# Fitting an antibody to the strands of a DUF4252 protein

A surface built from strands and their connecting loops poses an awkward chemical problem. At this site on a DUF4252 domain-containing protein from Flavobacteriales, greasy side chains lie among amides and charged groups. An antibody has to cover the former without stranding the latter away from water or a partner.

Target sequence: MRTLLTTFAFLLISALSFGQIEFDKIYASPSEDGATQYLRIYEDGLVLMVATKDDISQVKEYFTKESEGKTGVVLYKSQSKIKEGKKASFVLENDGNKINCIAQGMGTTLTLVMMSPTMGKQQKDFKVIE

Starting antibody Fv: VH: EVQLQESGPSLVKPSQTLSLTCSVTGDDSDGEYGSWIRKFPGNKLEYMGYIFDEGIAYYHPSLKSRISITRDTSKNQHYLQLSSVTTEDTATYYCANLFWEYWGEGTLVTVSA VL: DIVLTQSPATLSVTPGDSVSLSCRASQSKSSYRHWYQQKSHESPRLLIKYSSTRLSGIPSRFSGSGSGTDFTLSINSVETEDFGMYFCQQDDKHSETFGGGTKLEIK

Predicted starting complex, target first:
Amino acid sequence: MRTLLTTFAFLLISALSFGQIEFDKIYASPSEDGATQYLRIYEDGLVLMVATKDDISQVKEYFTKESEGKTGVVLYKSQSKIKEGKKASFVLENDGNKINCIAQGMGTTLTLVMMSPTMGKQQKDFKVIE
Amino acid sequence: EVQLQESGPSLVKPSQTLSLTCSVTGDDSDGEYGSWIRKFPGNKLEYMGYIFDEGIAYYHPSLKSRISITRDTSKNQHYLQLSSVTTEDTATYYCANLFWEYWGEGTLVTVSA
Amino acid sequence: DIVLTQSPATLSVTPGDSVSLSCRASQSKSSYRHWYQQKSHESPRLLIKYSSTRLSGIPSRFSGSGSGTDFTLSINSVETEDFGMYFCQQDDKHSETFGGGTKLEIK
């Protein structure tokens, strides 16, 4: 009886989270050259992105909305705060360089399309790590 | 659920401009962002370009001189124009969302005198 | 541009067989391959993204693997609805390319 009720509640919670972009999370995706691409979505909808070979403990030191990053690491911040939903559109910026982004949530995975004149189109999955 | 549908002429003469419309329906707001892909006889697929955020489009380099992708957000539509077509532009034309998870049914366009 | 070579061009099998479809890149500039199925008179259907991530609703008999220049789509115990064309695709800076396809057909 108790085990069946617990399993049912767990499945229901999982089903309710499908397709929604999860806020207050850090996501990671492998990048070229052995780096990791990190994406952070604050509870208020601000988005940060960085690509680095630093480990997560080093990344946390500068991967905040108050930070300007560090030498050798480019910290992107969104121009606007995204709203709750299955999909979001936003622009990441650092020092005038812009990346147009569209995100789609899938449980603990976030699919991101990134586009800019110099980069072209790239599509990556990000997974929640924290 | 998102649905995409291509519409436009099935026959175009050489040197004319091919114009196609993608109409997007469903609960999502994907209609503001889209892509065009074509399949040639012999099963060769080629992406043509994307439209992203107001007026920002990215085109396959081989098509850059003859392609235009535009949108009308009030109609939830985006448009393909390919100028100066030849018989080598005969293909099935698809529209898709930017994630390429939802595709239209495709429309065969034949370029023939 | 990166050239994607799919092999074999045609693969004839009996339902229940397990098969592997190959996609080889001319250079290792992209770490991911996306896989599409296209049945006769249908539009392409994305099966696998980022080399191994199966889309929701895609049967578990489909799986993807590989790295560098060599990538594989595996179908474990082919079913009758699986016959059709399979395309690999990569995106890298400034262009996206598709392979020439593998036709999976009934023996």
């Amino acid at each position: 009886m108790r085990t069946l009720l617990t399993t049912f509640a767990f499945l229901l919670i999982s089903a309710l989270s499908f397709g929604q972009i999860e806020f207050d999370k850090i996501y990671a995706s492998p990048s070229e050259d052995g780096a990791t691409q990190y994406l952070r979505i604050y509870e208020d909808g601000l988005v940060l992105m960085v690509a680095t070979k630093d480990d997560i403990s080093q990344v946390k030191e500068y991967f905040t909305k108050e930070s300007e990053g560090k030498t050798g690491v480019v910290l992107y911040k969104s121009q606007s705060k995204i709203k709750e939903g299955k999909k979001a559109s936003f622009v990441l910026e650092n020092d005038g360089n812009k990346i147009n982004c569209i995100a789609q949530g899938m449980g603990t995975t976030l699919t991101l399309v990134m586009m800019s004149p110099t980069m072209g189109k790239q599509q990556k999955d990000f997974k929640v790590i924290e | 659920e998102v649905q995409l549908q291509e519409s436009g002429p099935s026959l175009v003469k050489p040197s004319q401009t091919l114009s196609l419309t993608c109409s997007v329906t469903g609960d999502d707001s994907d209609g503001e962002y889209g892509s065009w892909i074509r399949k040639f006889p012999g099963n060769k697929l080629e992406y043509m370009g994307y439209i992203f955020d107001e007026g920002i489009a990215y085109y396959h380099p081989s098509l850059k001189s003859r392609i235009s992708i535009t949108r009308d957000t009030s109609k939830n539509q985006h448009y393909l124009q390919l100028s100066s077509v030849t018989t080598e532009d005969t293909a099935t034309y698809y529209c898709a969302n930017l994630f390429w998870e939802y595709w239209g049914e495709g429309t065969l366009v034949t370029v023939s005198a | 541009d990166i050239v994607l070579t799919q092999s074999p061009a045609t693969l004839s099998v009996t339902p229940g067989d397990s098969v592997s479809l190959s996609c080889r890149a001319s250079q290792s500039k992209s770490s991911y391959r996306h896989w599409y199925q296209q049945k006769s008179h249908e539009s392409p259907r994305l099966l696998i993204k980022y080399s191994s991530t199966r889309l929701s609703g895609i049967p578990s008999r489909f799986s993807g693997s590989g790295s560098g220049t060599d990538f594989t789509l595996s179908i474990n115990s082919v079913e009758t609805e699986d016959f059709g064309m399979y395309f690999c695709q990569q995106d890298d800076k400034h262009s996206e390319t598709f392979g020439g396809g593998t036709k999976l057909e009934i023996k």

Residues were numbered sequentially along each chain, not by an antibody scheme; binder residues are marked VH or VL. Nothing was measured: the structures were computed, and each binding change reflects how a model judged that variant's interface. The starting design could not be placed on the target with confidence.

Mutant 1. VH D28E and D30S in CDR-H1, with VH L98Y in CDR-H3, made a poorer predicted binder than the start. The edits lengthened one acid, removed another and replaced a leucine with a ring. Neither design had a reliable pose, so contacts could not explain the result.

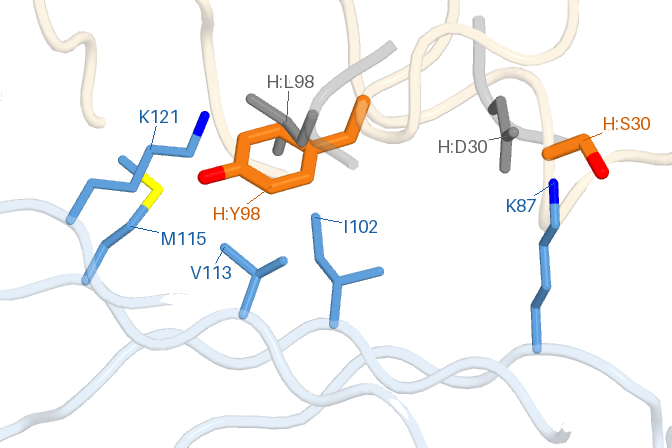
VH L98Y and D30S near target Lys87, Ile102, Val113, Met115 and Lys121, with old side chains gray, new ones orange and target residues blue. Each close-up shows one of several predicted models, with close polar atoms joined by dashes; some don't hold up in repeat predictions, and the text doesn't count them.

Mutant 2. With VH D30Y, F52S and F99R, predicted affinity was lower than for the start. CDR-H1 traded an acid for a ring, while CDR-H2 and CDR-H3 each exchanged a phenylalanine for something polar. The placement remained too uncertain to say which edit mattered.

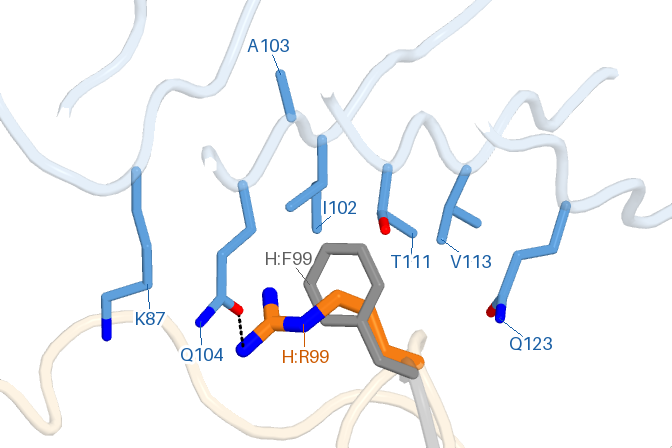
VH F99R near target Lys87, Ile102, Gln104, Thr111 and Val113.

Mutant 3. Combining VH Y50H in CDR-H2 with VL K29I and Y32M in CDR-L1 was predicted to be deleterious. Both tyrosines and a positive charge were gone, but there was still no dependable complex to interpret. The start remained the best design so far.

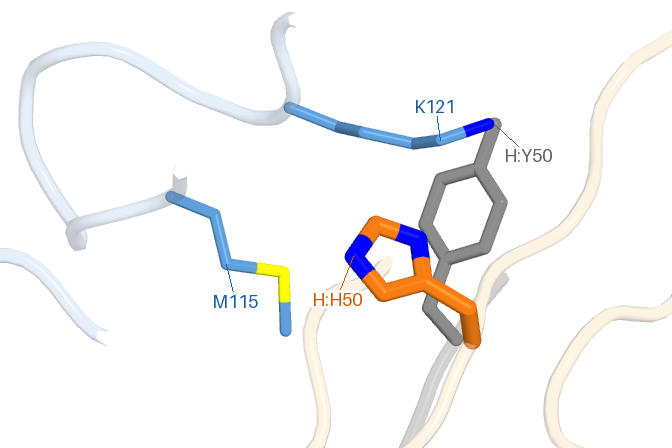
VH Y50H beside target Met115 and Lys121.

Mutant 4. VH Y50F, VH F99L and VL D91E sent computed binding up, and all three were carried forward. A defined pose appeared: VH Phe50 lay against target Met115, VH Leu99 met target Thr111, and VL Glu91 in CDR-L3 grazed target Lys121, Gln122 and Gln123. Dropping a hydroxyl beside methionine could have eased burial, and a longer acid could have reached further toward polar partners, but no edit was tested alone.

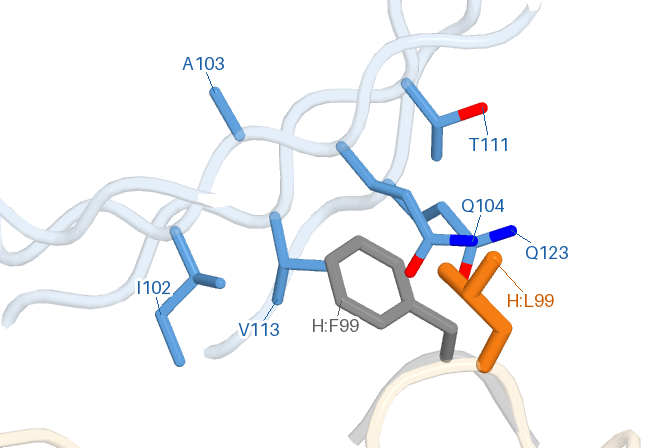
VH F99L among target Ile102, Gln104, Thr111, Val113 and Gln123.

Mutant 5. VL H94W, in CDR-L3, was predicted to be neutral and was not kept. The histidine had only skimmed the target loop from Pro117 to Gly120, whereas tryptophan rested on Gly120. Glycine leaves its backbone open to a flat ring, but that contact brought no clear benefit here.

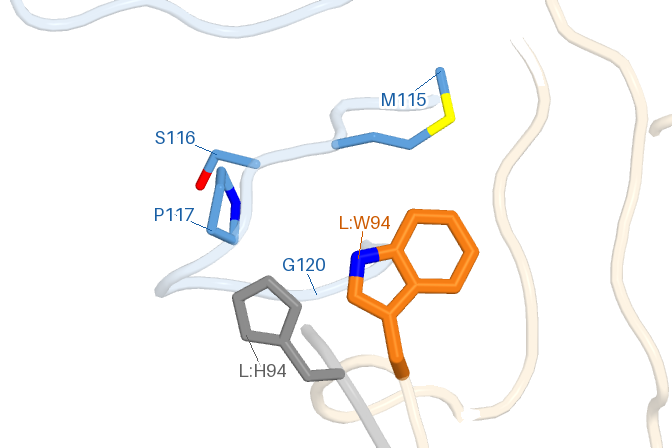
VL H94W near target Met115, Ser116, Pro117 and Gly120, with the old binder laid onto the new pose.

Mutant 6. VH F50I gave a better predicted binder, which became the best design so far. Phenylalanine had contacted target Met115; isoleucine held that contact and also reached target Lys121. A compact, branched hydrocarbon may have fitted these flexible side chains more comfortably than a rigid ring.

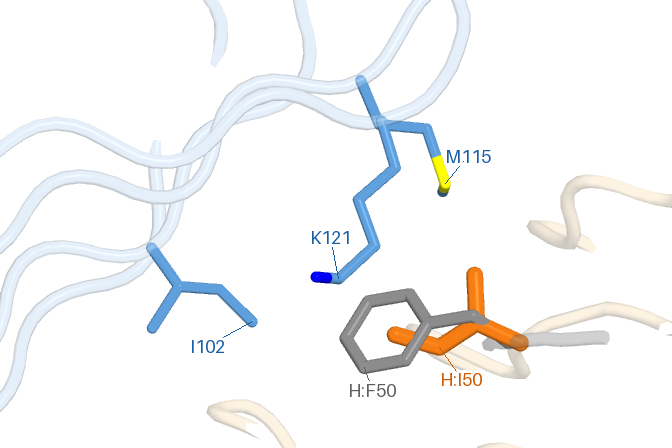
VH F50I with target Ile102, Met115 and Lys121.

Mutant 7. Predicted affinity was far lower with VH F52V and VL E91L, and the model no longer settled on a pose. VH Phe52 had covered target Asn100, Cys101, Ile102, Val113 and Met115. VL Glu91 had leaned on target Gln122 and Gln123, hydrogen bonding to the latter's backbone. Valine has less reach and leucine's side chain cannot accept a hydrogen bond, so either loss could have contributed.

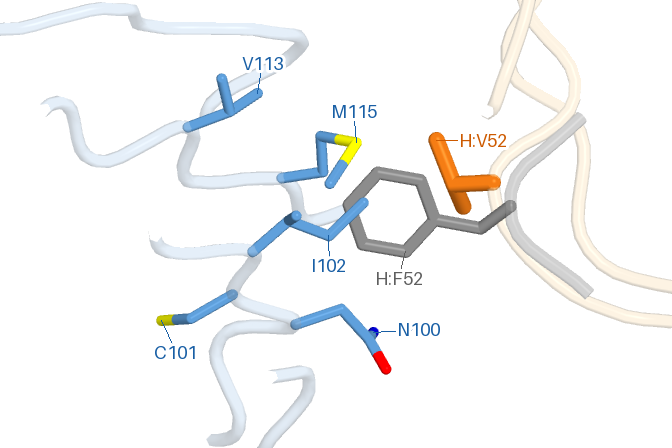
VH F52V facing target Asn100, Cys101, Ile102, Val113 and Met115.

Mutant 8. VL H94W, now made alongside VH Ile50, was predicted to be beneficial and was kept. The histidine had no persistent contact, but tryptophan lay against target Met115, Met119 and Gly120 and hydrogen bonded to the Met119 backbone. VH framework residue Tyr47 took over contact with target Lys121 from VH Ile50, and VL Lys93 left target Met119. Since only VH position 50 distinguished this from mutant 5, the smaller residue there apparently let the indole settle more fully.

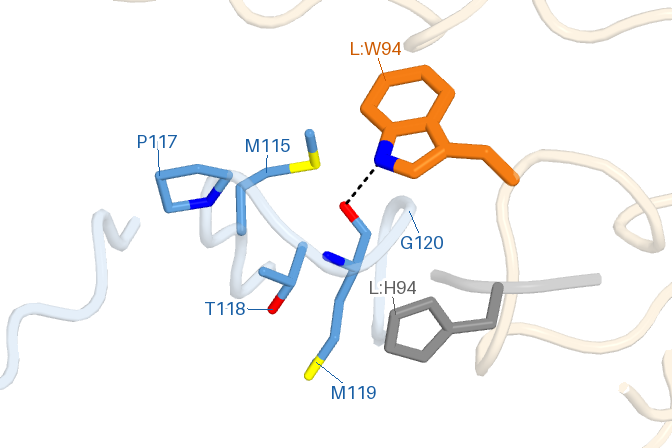
VL H94W by target Met115 and the Pro117 to Gly120 loop, with the old binder laid onto the new pose.

Mutant 9. Computed binding went down sharply with VH D30P and I50V. VH Asp30 had formed a salt bridge with target Lys87, whereas proline made no lasting contact. VH Val50 still touched target Met115, and VH Leu99 gained target Val113. The lost charge pair, a stiffened CDR-H1 or a looser fit against methionine could each have been responsible.

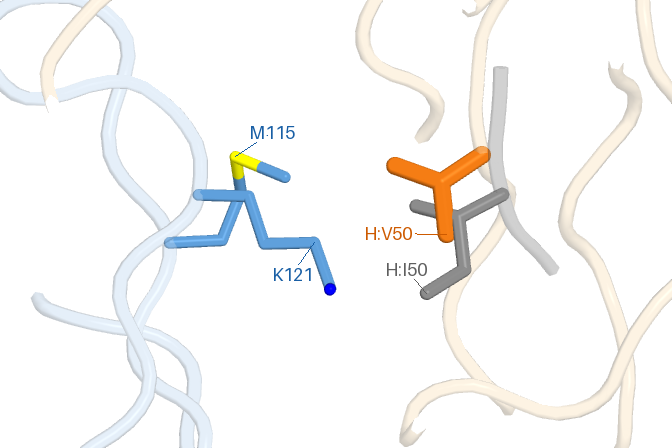
VH I50V beside target Met115 and Lys121.

Mutant 10. VH Y58N and L98I produced a much poorer predicted binder. VH Tyr58 in CDR-H2 had hydrogen bonded to target Asn100 while covering it, Met115, Ser116 and Pro117; asparagine held none of these. VH Leu98 had contacted target Ile102 and Val113, whereas isoleucine met Ile102 and Met115 and made a backbone hydrogen bond to target Lys121. The pose moved, pulling VH Ile50 off target Met115, and a new salt bridge from VL Glu91 to target Lys121 did not compensate. Losing the broad tyrosine ring was a plausible but untested cause.

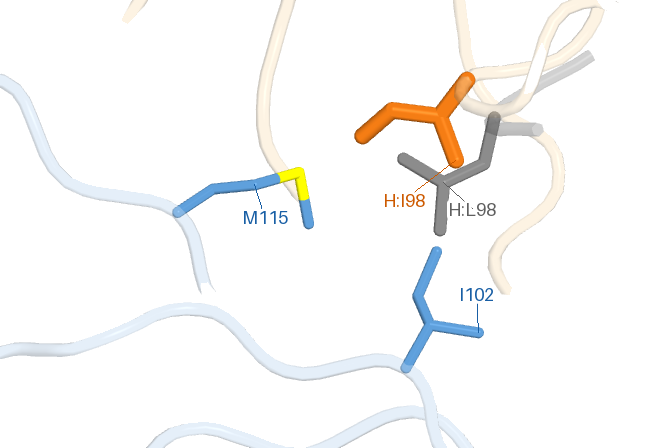
VH L98I near target Ile102 and Met115, with the old binder laid onto the new pose.

Mutant 11. For VL W94F, predicted affinity was lower. Phenylalanine retained target Met115 but gave up Met119, Gly120 and the backbone hydrogen bond, while VH Trp100 lost target Lys121. This single edit suggested that aromatic character was not enough: the loop seemed to need the indole's breadth, its NH donor, or both.

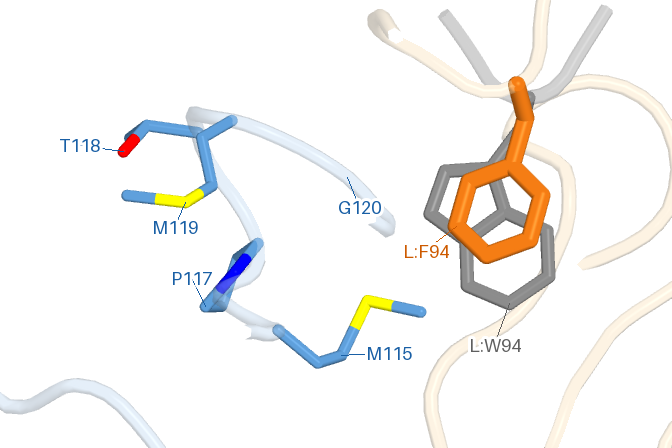
VL W94F against target Met115 and the Pro117 to Gly120 loop.

Mutant 12. Pairing VH F52V with VL D92W was predicted to be strongly deleterious. Phenylalanine had spanned target Asn100, Ile102 and Met115; valine reached only Met115. VL Asp92 had brushed target Met119 and Gln122, and tryptophan found no stable partner. The antibody shifted, separating VH Ile50 from target Met115 and VH Tyr47 from target Lys121, which paired with VL Glu91. The echo of mutant 7 cast suspicion on VH Val52, though it was never tried alone.

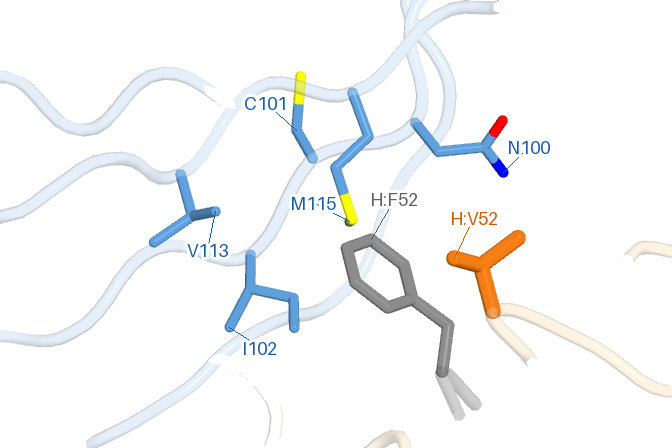
VH F52V with target Asn100, Cys101, Ile102, Val113 and Met115.

Mutant 13. After VH I56W in CDR-H2, computed binding went down steeply. Isoleucine had only grazed target Asn100, and tryptophan pressed against it, but the pose changed. VH Tyr58 lost its hydrogen bond to that asparagine, and VH Ile50 and Tyr47 lost target Met115 and Lys121, respectively. VL Glu91 and Glu96 gained salt bridges to target Lys121, yet the bulky ring seemed to have displaced more valuable contacts.

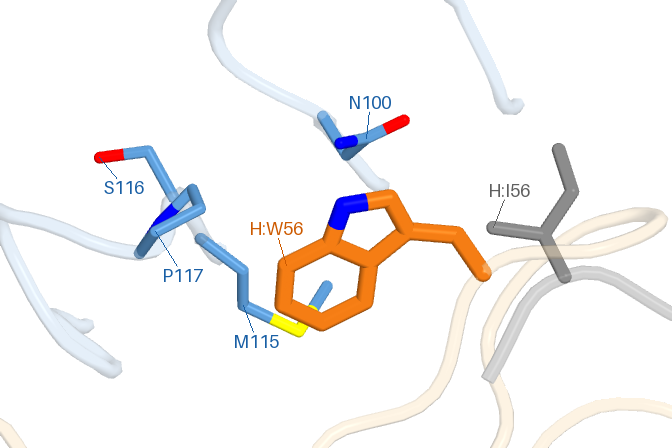
VH I56W near target Asn100, Met115, Ser116 and Pro117.

Mutant 14. VH S29A and F52Q yielded a better predicted binder, and both were kept. VH Ser29 had just reached target Lys87, while alanine had no regular contact. VH Gln52 preserved phenylalanine's packing with target Ile102 and Met115, left Asn100, and added hydrogen bonds to target Ser89 and the Cys101 backbone. Target Lys87 switched its salt bridge from VH Asp30 to Glu32, and VH Asp28 paired with target Lys86. Glutamine plausibly combined the reach that valine lacked with a polar tip, although the credit could not be divided between the edits.

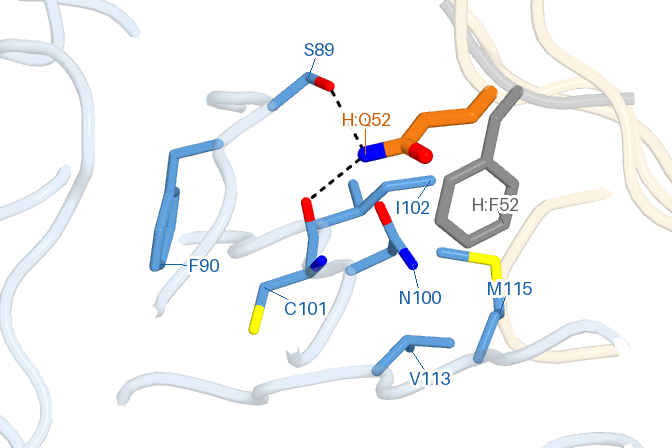
VH F52Q among target Ser89, Asn100, Cys101, Ile102 and Met115.

Mutant 14 was the best overall, carrying VH S29A, Y50I, F52Q and F99L with VL D91E and H94W. Its predicted binding was far better than the start's, though the modelled interface was only moderately certain.

Final sequences: VH: EVQLQESGPSLVKPSQTLSLTCSVTGDDADGEYGSWIRKFPGNKLEYMGIIQDEGIAYYHPSLKSRISITRDTSKNQHYLQLSSVTTEDTATYYCANLLWEYWGEGTLVTVSA VL: DIVLTQSPATLSVTPGDSVSLSCRASQSKSSYRHWYQQKSHESPRLLIKYSSTRLSGIPSRFSGSGSGTDFTLSINSVETEDFGMYFCQQEDKWSETFGGGTKLEIK

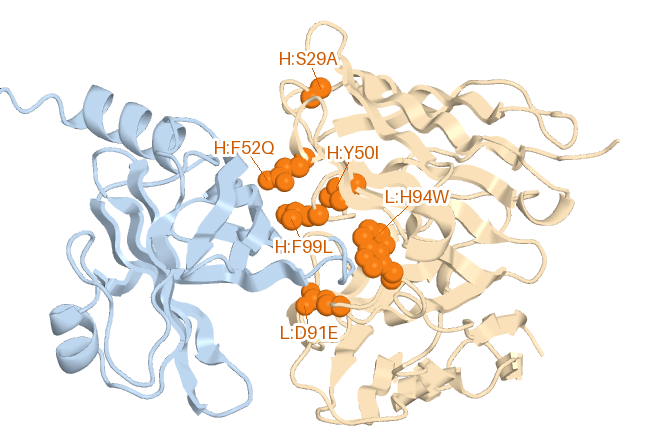
The whole final complex, with the target pale blue, the binder pale orange and side chains that differ from the start as orange spheres.

For this target, the predictions favored a snug hydrophobic centre: VH Ile50 on target Met115, VH Leu98 on target Ile102 and Val113, and VH Leu99 on target Thr111. Around it, they favored side chains that both packed and hydrogen bonded, namely VH Gln52 at target Ser89 and Cys101, VH Tyr58 at target Asn100, and VL Trp94 along the target's Pro117 to Gly120 loop. Single edits gave the firmest support to VH Ile50 and VL Trp94.

At the rim, the favored design matched the target's charges, with VH Asp28 and Glu32 facing target Lys86 and Lys87, and VL Lys49 facing target Asp125. VL Glu91 and Tyr50 supplied hydrogen bonds around target Gln123.

The predictions argued against tryptophan at VH 56, a smaller ring at VL 94 and, less directly, shortening VH 50, 52 or 58. New salt bridges to target Lys121 never made up for a shifted pose that broke the packing between VH Ile50 and target Met115.